# Fitting a nanobody to the UPF0235 protein GX532_02435

How does a binder grip a surface where charged and polar side chains surround a few greasy ones? Covering nonpolar groups is favorable, but a polar group that gives up its water needs a new partner. This is the problem posed by a patch of helices and loops on GX532_02435, a UPF0235 protein from a Clostridia bacterium.

Target sequence: MSAVMVTKTPGGIKFKVKVQPRASRNEITGWQGDALKVRLTAPPVDGEANQACLKFLAAFFQVARRQVNITSGLKGRTKTIEITGLTVDEFKQCLKDKNKKI

Starting nanobody: QVQLVETGGGLVQPGGSLKLSCAASGSISSFFRTGWYRQAPGKQRELVATMWSSGNTNSEDSVKGRFTISRDNAKNTVYLQMNSLKPEDTAVYYCNANNGRKGGRSYWGQGTQVTVSS

The predicted pose of the binder on its target:
């Protein structure tokens, strides 16, 4: 469990993701260093990968899309994500529920 | 396995209220998260409200202050109280639940129609 990899913010939580585009399916595969590895089918085209990442994370954590934001790393594959209205415990539970490797 | 059955939908006038119920065939208290989604014709399914085992809730901005999710563990039932209904709330409403077991599952009901029109 990587408790230090996700931190509380005033409105929710933040964590890093590392995006792998052109994957066979959208999925979270586990931690790679201090970032959560997120595979996306979307191509690595500016804007498209970011929108796919936000859409996938919102669906994965079952929150509204407006609750999921990229706060840094818009042009890189490593991004900082903030999810408002979600606690650290809820984040961890979602990961365990949907992915045995985490 | 768990089955979820939604009831309580129907035709209602704008400004009216409905209370949806989602009855579970198994213990609802074992789920770490329960929630409601809706899907209008030609649109993607969207989150309406969620409730975590902690009691923490989240809701979509368009329903905030009008819809309230709750549960009764003794009856294995999750509710959605919908007040001040608008025509744009017209959709099929689905109950969803996620258990907290390793390799856990997401369960969906078959949906109940809510139609808001004069």
């Amino acid at each position: 469990m990587s408790a230090v990899m996700v931190t509380k913010t005033p409105g929710g939580i933040k964590f890093k993701v590392k995006v792998q585009p052109r994957a066979s399916r959208n999925e979270i595969t586990g931690w790679q260093g201090d970032a959560l590895k997120v595979r996306l089918t979307a191509p690595p085209v500016d804007g498209e990968a970011n929108q796919a990442c936000l859409k996938f994370l919102a669906a994965f954590f079952q929150v509204a899309r407006r609750q999921v934001n990229i706060t840094s790393g818009l042009k890189g594959r490593t991004k900082t994500i903030e999810i408002t209205g979600l606690t650290v415990d809820e984040f961890k539970q979602c990961l365990k529920d949907k992915n045995k490797k985490i | 396995q768990v089955q979820l059955v939604e009831t309580g939908g129907g035709l209602v006038q704008p400004g009216g209220s409905l209370k949806l119920s989602c009855a579970a065939s198994g213990s609802i208290s074992s789920f770490f998260r329960t929630g409601w989604y809706r899907q209008a014709p030609g649109k993607q399914r969207e989150l309406v409200a969620t409730m975590w085992s902690s009691g923490n809730t989240n809701s979509e901005d368009s329903v905030k202050g009008r819809f309230t999710i709750s549960r009764d563990n003794a009856k294995n039932t999750v509710y959605l109280q919908m007040n001040s209904l608008k025509p744009e709330d017209t959709a099929v409403y689905y109950c969803n639940a996620n258990n907290g077991r390793k390799g856990g599952r997401s369960y969906w009901g078959q949906g109940t129609q809510v139609t808001v029109s004069s």

Numbering runs sequentially along each chain rather than following an antibody scheme, and every mutation is in the binder. All structures and outcomes here are computed from modelled interfaces, not measured. Each design is compared with the working design, the best so far. The starting nanobody fills that role first, though it has no reliably predicted position on the target.

## Design 1: Asn98 to Met, Asn99 to Ser, Gly103 to Val

Q: These CDR3 residues have no dependable contacts yet. What happens when they become Met, Ser and Val?

A: Predicted binding is weaker. The placement remains uncertain, so contacts cannot say why, and the starting sequence stays.

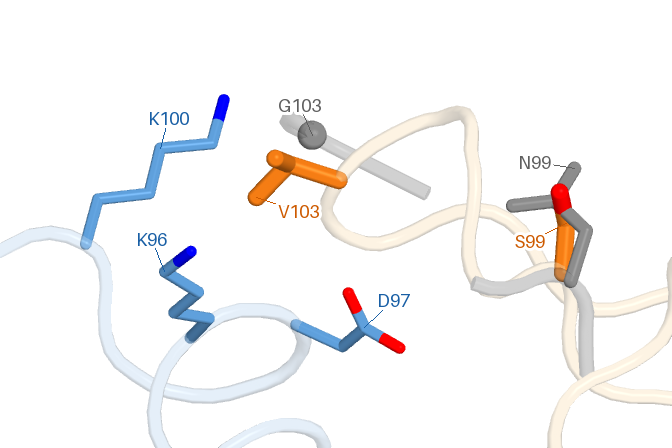
Gly103 to Val and Asn99 to Ser near target Lys96, Asp97 and Lys100, with the old binder laid onto the new pose (old side chains gray, new orange, target blue). Only one of the repeated predictions is pictured each time, with dashes for its possible hydrogen bonds; only those that persist from model to model count as bonds in the text.

## Design 2: Asn96 to Thr

Q: Asn96 in CDR3 also has no known partner. What does a shorter, branched Thr do?

A: It is predicted to weaken binding, again with no trustworthy structure to explain the result. Asn96 remains.

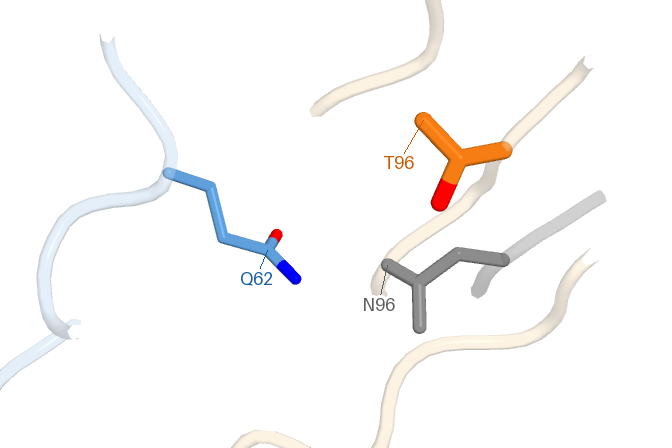
Asn96 to Thr beside target Gln62.

## Design 3: Arg33 to Ile

Q: Arg33 in CDR1 is long and charged, with no established contacts. How does a compact, nonpolar Ile compare?

A: Predicted binding is stronger, and this becomes the working design. The nanobody now takes up a defined position, with Ile33 resting against target Gln62. Ile probably fits a space where a large cation is costly to bury.

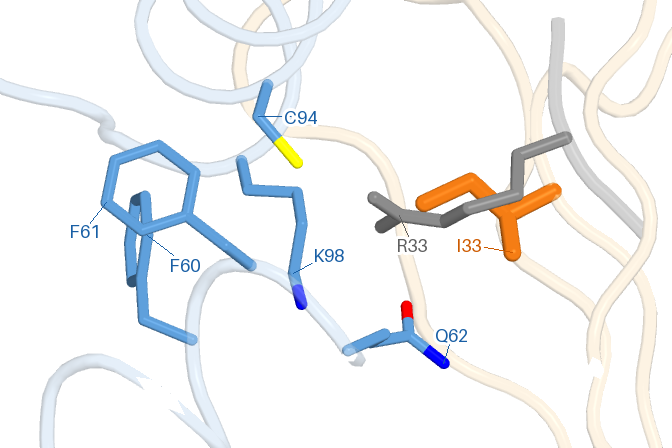
Arg33 to Ile among target Phe60, Phe61, Gln62, Cys94 and Lys98.

## Design 4: Asn98 to Asp

Q: Asn98 hydrogen-bonds to target Gln62. What if it keeps its shape but gains a negative charge?

A: The mutation is predicted to weaken binding and is dropped. Asp98 forms a salt bridge with target Lys98 but loses the bond to Gln62. That ion pair apparently does not repay the loss.

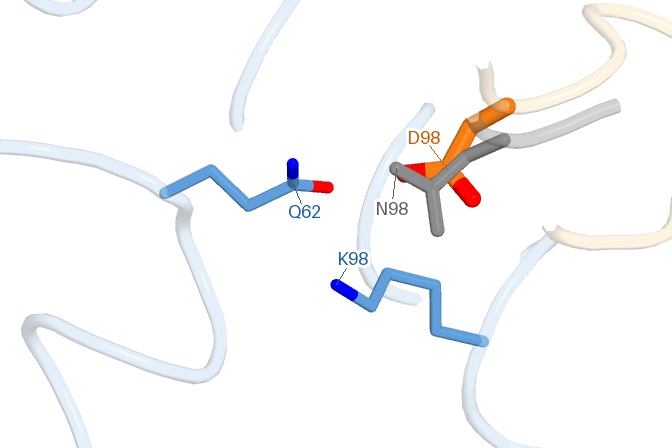
Asn98 to Asp with target Gln62 and Lys98.

## Design 5: Trp52 to Phe, Ser53 to Lys, Lys102 to Arg

Q: In CDR2, Trp52 lies against target Leu86, Glu90 and Cys94, while Ser53 has no lasting contact. Lys102 in CDR3 hydrogen-bonds to the backbone of target Ile102. What comes of changing all three?

A: Predicted binding is much stronger, and all three are carried forward. Phe52 covers the same patch with a smaller ring, and Lys53 finds no regular partner. Arg102 keeps the backbone bond and also leans on target Lys96, while binder Asn58 now touches target Val63. The fit may be closer overall, but no single mutation can be credited.

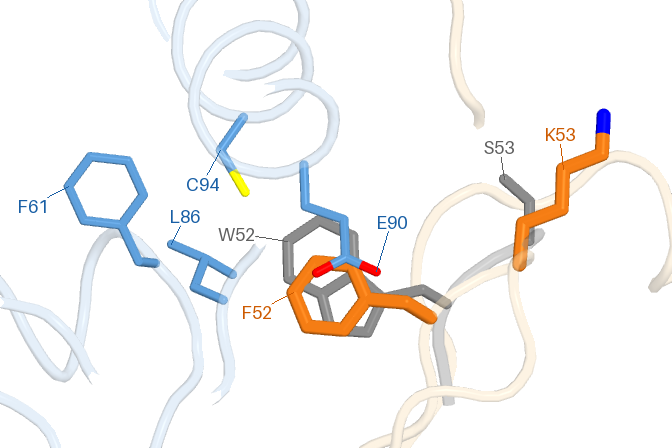
Trp52 to Phe and Ser53 to Lys near target Phe61, Leu86, Glu90 and Cys94.

## Design 6: Thr50 to Ile, Asn58 to Lys, Gly103 to Asn

Q: In CDR2, Thr50 hydrogen-bonds to the backbone of target Gln62, and Asn58 touches target Val63 and hydrogen-bonds to target Gln67. Gly103 pairs backbone to backbone with target Asp97. How do Ile, Lys and Asn fare?

A: Predicted binding is far weaker, and the mutations are discarded. The complex loses its defined arrangement. Ile lacks Thr's hydroxyl, and Lys brings charge near the target's arginines, so either could contribute.

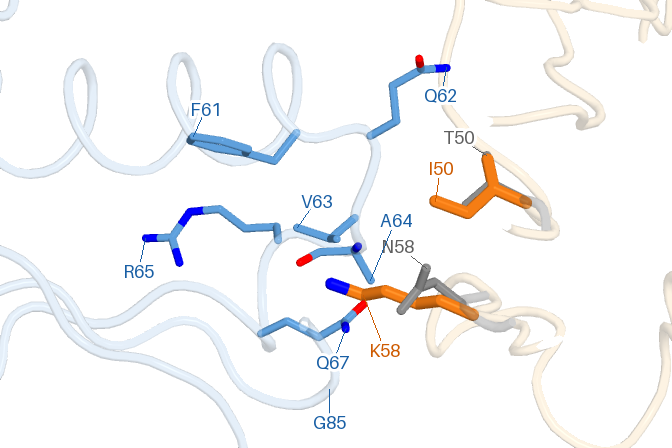
Asn58 to Lys and Thr50 to Ile, laid onto the earlier pose near target Gln62, Val63 and Gln67.

## Design 7: Ile33 to Phe, Asn56 to Asp, Ser59 to Pro

Q: Ile33 touches target Gln62. In CDR2, Asn56 hydrogen-bonds to target Glu90 and the target Gly85 backbone, and the Ser59 backbone bonds to target Arg66. What follows from Phe, Asp and Pro?

A: The trio is predicted to weaken binding greatly and is not kept. No reliable placement survives. Asp56 would put one acid beside another, though Phe's bulk or Pro's rigidity could also be responsible.

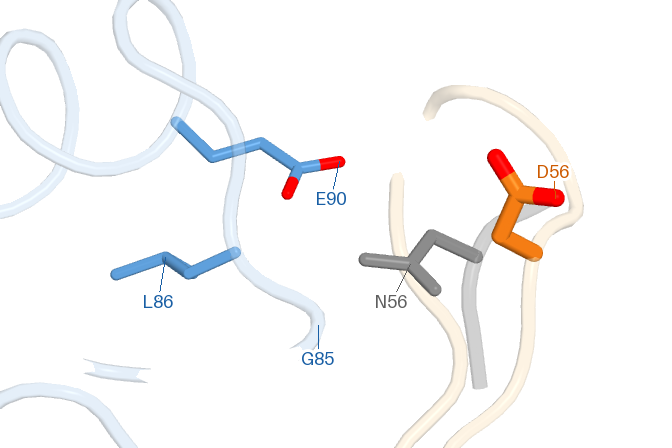
Asn56 to Asp, laid onto the earlier pose beside target Gly85, Leu86 and Glu90.

## Design 8: Phe32 to His, Ile33 to Glu, Asn98 to Gln

Q: Phe32 in CDR1 covers target Glu90, Gln93 and Cys94, while Ile33 and Asn98 meet target Gln62. What if CDR1 turns polar and residue 98 grows longer?

A: Predicted binding is much weaker, so the working design stands. With the docking now uncertain, lost nonpolar packing is only a plausible explanation.

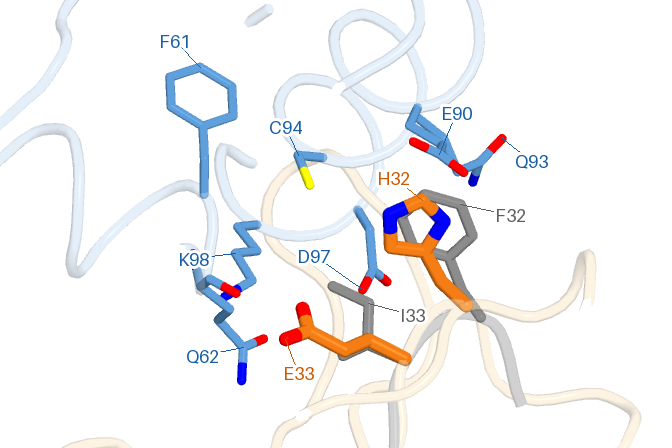
Phe32 to His and Ile33 to Glu, laid onto the earlier pose near target Gln62, Gln93 and Cys94.

## Design 9: Phe32 to Val

Q: What if Phe32, lying across target Glu90, Gln93 and Cys94, stays nonpolar but shrinks to Val?

A: This is predicted to weaken binding, and Phe stays. Val32 touches only target Gln93 and seems too short to reach across that helix to Cys94.

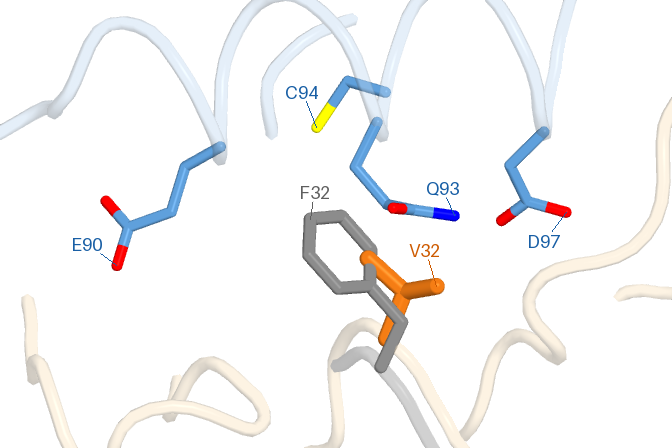
Phe32 to Val with target Glu90, Gln93, Cys94 and Asp97.

## Design 10: Phe32 to Arg, Asn58 to Tyr, Gly104 to Met

Q: Phe32 covers the target helix around Cys94, Asn58 meets target Val63 and Gln67, and Gly104 in CDR3 shares a backbone hydrogen bond with target Asp97. What do larger residues do here?

A: Predicted binding is far weaker, and none is retained. The model gives no dependable complex. Crowding is possible at any of these positions.

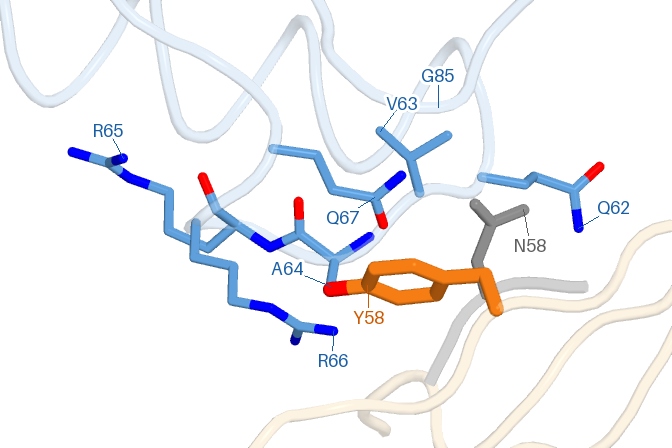
Asn58 to Tyr, laid onto the earlier pose near target Val63, Arg66 and Gln67.

## Design 11: Thr50 to Ile, Asn58 to Val, Gly103 to His

Q: Thr50, Asn58 and Gly103 hydrogen-bond to target Gln62, Gln67 and Asp97, respectively. How does the interface respond to Ile, Val and His?

A: They are predicted to weaken binding sharply and are set aside. The binder's position becomes unclear. Neither Ile nor Val has a side chain that can hydrogen-bond, which may leave the target's polar groups unpaired.

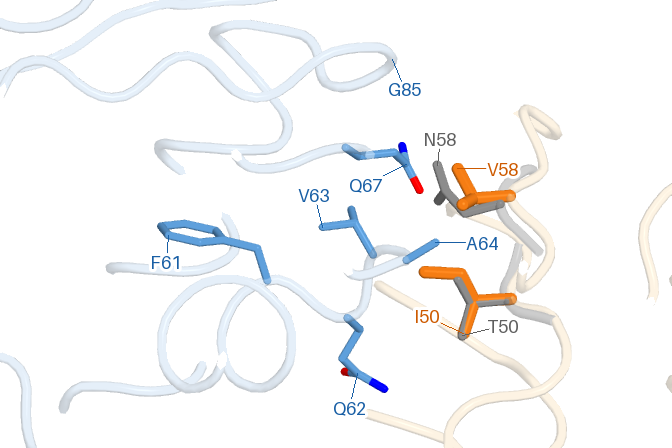
Asn58 to Val and Thr50 to Ile, laid onto the earlier pose near target Gln62, Val63 and Gln67.

## Design 12: Asn58 to Asp, Asn96 to Ile, Gly103 to Tyr

Q: Asn58 bonds to target Gln67, Asn96 to target Gln62, and Gly103 to the backbone of target Asp97. What about an acid, a branched hydrocarbon and a ring in their places?

A: Predicted binding is much weaker, and the working design is unchanged. There is no credible pose to inspect, but removing both amides may disrupt the bonds to the glutamines.

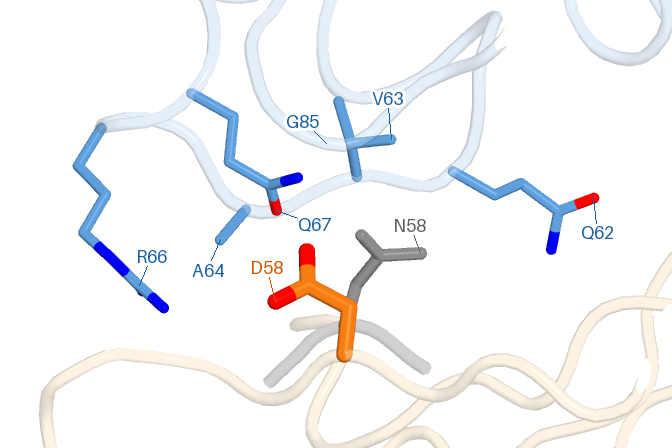
Asn58 to Asp, laid onto the earlier pose near target Val63, Arg66 and Gln67.

## Design 13: Arg101 to Gly

Q: Arg101 in CDR3 only grazes target Asp97. What happens without its side chain?

A: Predicted binding is essentially unchanged, and Arg101 stays. Gly101 makes a backbone hydrogen bond to target Asp97, which perhaps offsets what little the Arg supplied.

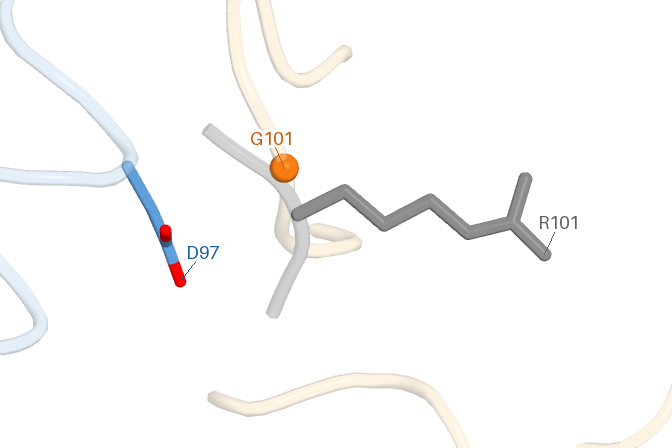
Arg101 to Gly beside target Asp97.

## Design 14: Phe32 to Leu, Gly100 to Pro, Arg105 to Lys

Q: Phe32 touches target Glu90, Gln93 and Cys94. In CDR3, the Gly100 backbone bonds to target Gln93, and Arg105 has no consistent partner. Where do Leu, Pro and Lys lead?

A: Together they are predicted to strengthen binding, giving a new working design. Leu32 retains target Gln93 and Cys94, Pro100 settles against target Phe60 and Cys94, and Lys105 remains unengaged. Hydrogen bonds from binder Gln44 to target Lys55 and from binder Gly104 to target Asp97 disappear. New packing and a stiffer loop may outweigh these losses, although Pro100 is not tested alone.

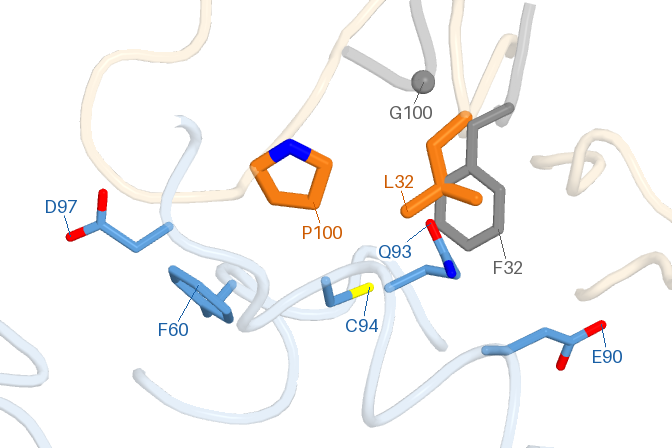
Phe32 to Leu and Gly100 to Pro near target Phe60, Gln93 and Cys94.

## Design 15: Asn58 to Leu, Asn96 to Gln, Arg101 to Glu

Q: Asn58 and Asn96 still bond to target Gln67 and Gln62, and Arg101 now lies along target Lys96. What is the effect of Leu, Gln and Glu?

A: Predicted binding is far weaker, so they are left behind. The pose becomes unreliable. Leu58 cannot replace the amide's bond, and Gln96 may overreach, but their effects are inseparable from that of Glu101.

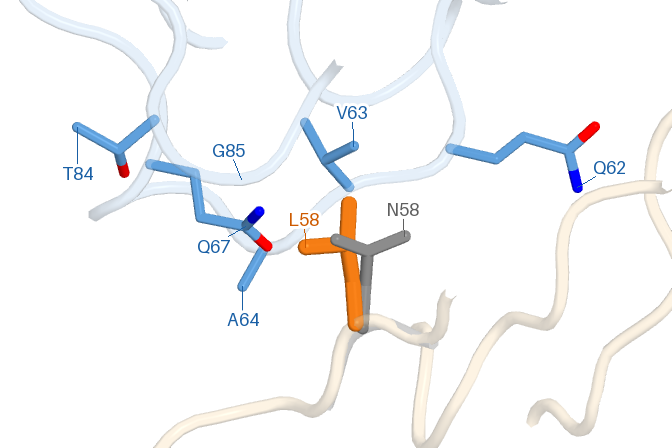
Asn58 to Leu, laid onto the earlier pose near target Val63, Gln67 and Gly85.

## Design 16: Asn96 to Tyr

Q: Asn96 hydrogen-bonds to target Gln62. Can Tyr, with its hydroxyl, take over?

A: This one mutation is predicted to weaken binding greatly, and Asn stays. The binder no longer docks convincingly. The ring probably carries its hydroxyl too far out for a site suited to a short amide.

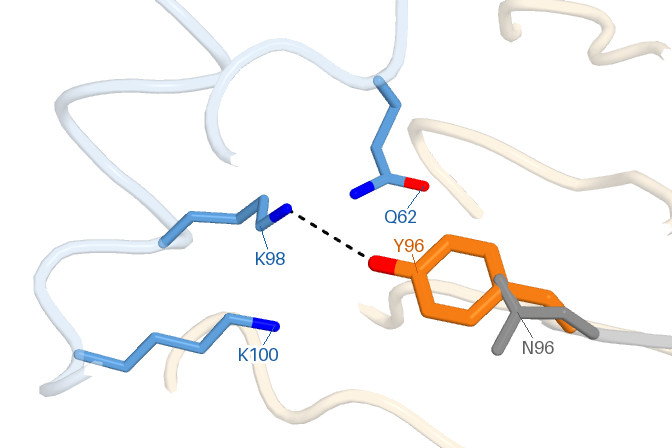
Asn96 to Tyr with target Gln62, Lys98 and Lys100.

## Design 17: Thr50 to Arg, Phe52 to Trp, Asn98 to Ser

Q: Thr50 and Asn98 bond to target Gln62, and Phe52 covers target Leu86, Glu90 and Cys94. How do Arg, Trp and Ser compare?

A: Predicted binding is much weaker, with no settled pose, and the set is dropped. Trp52 sits on this patch in an earlier design, so disturbing the bonds to Gln62 seems the likelier cause.

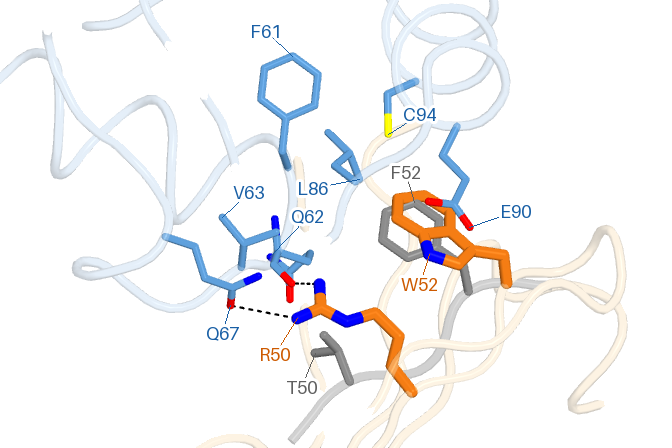
Phe52 to Trp and Thr50 to Arg near target Gln62, Leu86, Glu90 and Cys94.

## Design 18: Ile33 to Arg

Q: Ile33 rests on target Gln62. With the later mutations in place, what does the original Arg do?

A: It is predicted to weaken binding severely, so Ile remains. The defined placement vanishes, mirroring design 3 and suggesting that this spot still cannot house a long, charged side chain.

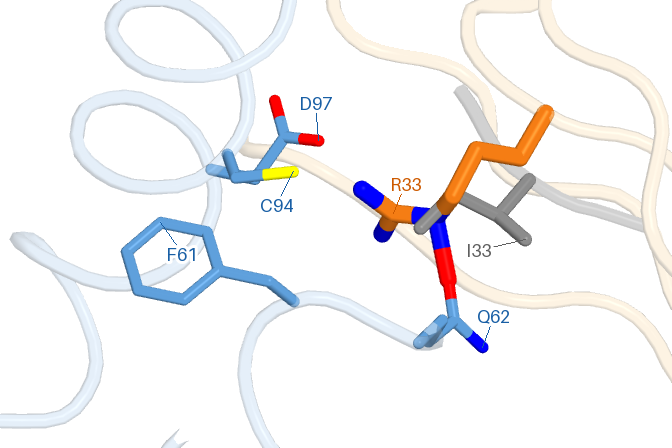
Ile33 to Arg among target Phe61, Gln62, Cys94 and Asp97.

## Design 19: Arg101 to Gly

Q: Arg101 lies along target Lys96 and now follows Pro100. What does Gly do in this setting?

A: Predicted binding is stronger, and the mutation is kept. Gly101 merely brushes target Phe60, Cys94 and Lys98. However, Pro100 gains a backbone hydrogen bond to target Lys98, and Arg102 now packs against target Asp97. Gly may let the loop bend beside the rigid Pro, which would explain why the same mutation is neutral in design 13.

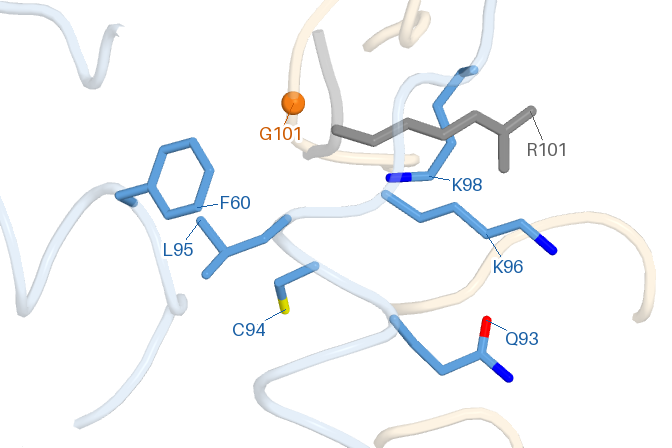
Arg101 to Gly near target Phe60, Cys94, Lys96 and Lys98.

## What this target asks of a binder

Design 19 is the best overall, with a confidently modelled interface and much stronger predicted binding than the start. It carries Leu32, Ile33, Phe52, Lys53, Pro100, Gly101, Arg102 and Lys105.

Final sequence: QVQLVETGGGLVQPGGSLKLSCAASGSISSFLITGWYRQAPGKQRELVATMFKSGNTNSEDSVKGRFTISRDNAKNTVYLQMNSLKPEDTAVYYCNANNPGRGGKSYWGQGTQVTVSS

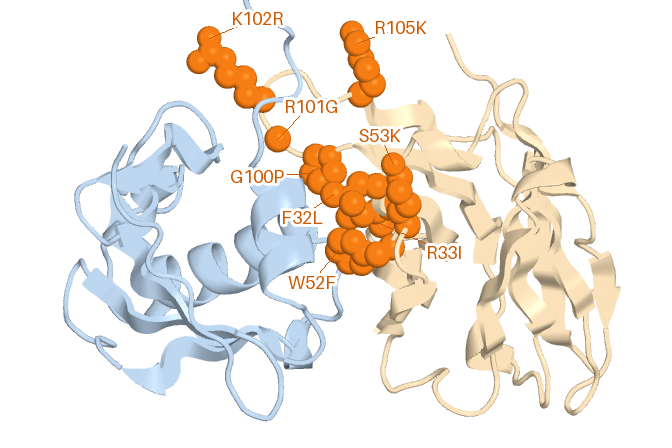
The final complex, with the target pale blue, the binder pale orange and side chains that differ from the start as orange spheres.

The predictions favor a precise fit around target Gln62. Binder Ile33 and Leu47 pack against it, Tyr37, Asn96 and Asn98 hydrogen-bond to it, and Thr50 bonds to its backbone. Single mutations support a compact nonpolar residue at 33 and short neutral amides at 96 and 98.

Around target Cys94, they favor nonpolar side chains with enough reach: Leu32, Phe52 and Pro100. Along CDR2, small polar residues suit the surface, with Ser54 and Asn56 bonding to target Glu90 and Asn58 to target Gln67. Charged pairs complete the modelled interface, joining binder Asp61 to target Arg66 and binder Arg102 to target Asp97. Gly101 appears useful once Pro100 precedes it.

The predictions argue against Arg at 33, Val at 32, Tyr or Thr at 96, and Asp at 98, even though that Asp gains a salt bridge. Every design that replaces Thr50, Asn56, Asn58 or Gly103 also has weaker predicted binding, but those mutations always come in groups, so that warning is less certain.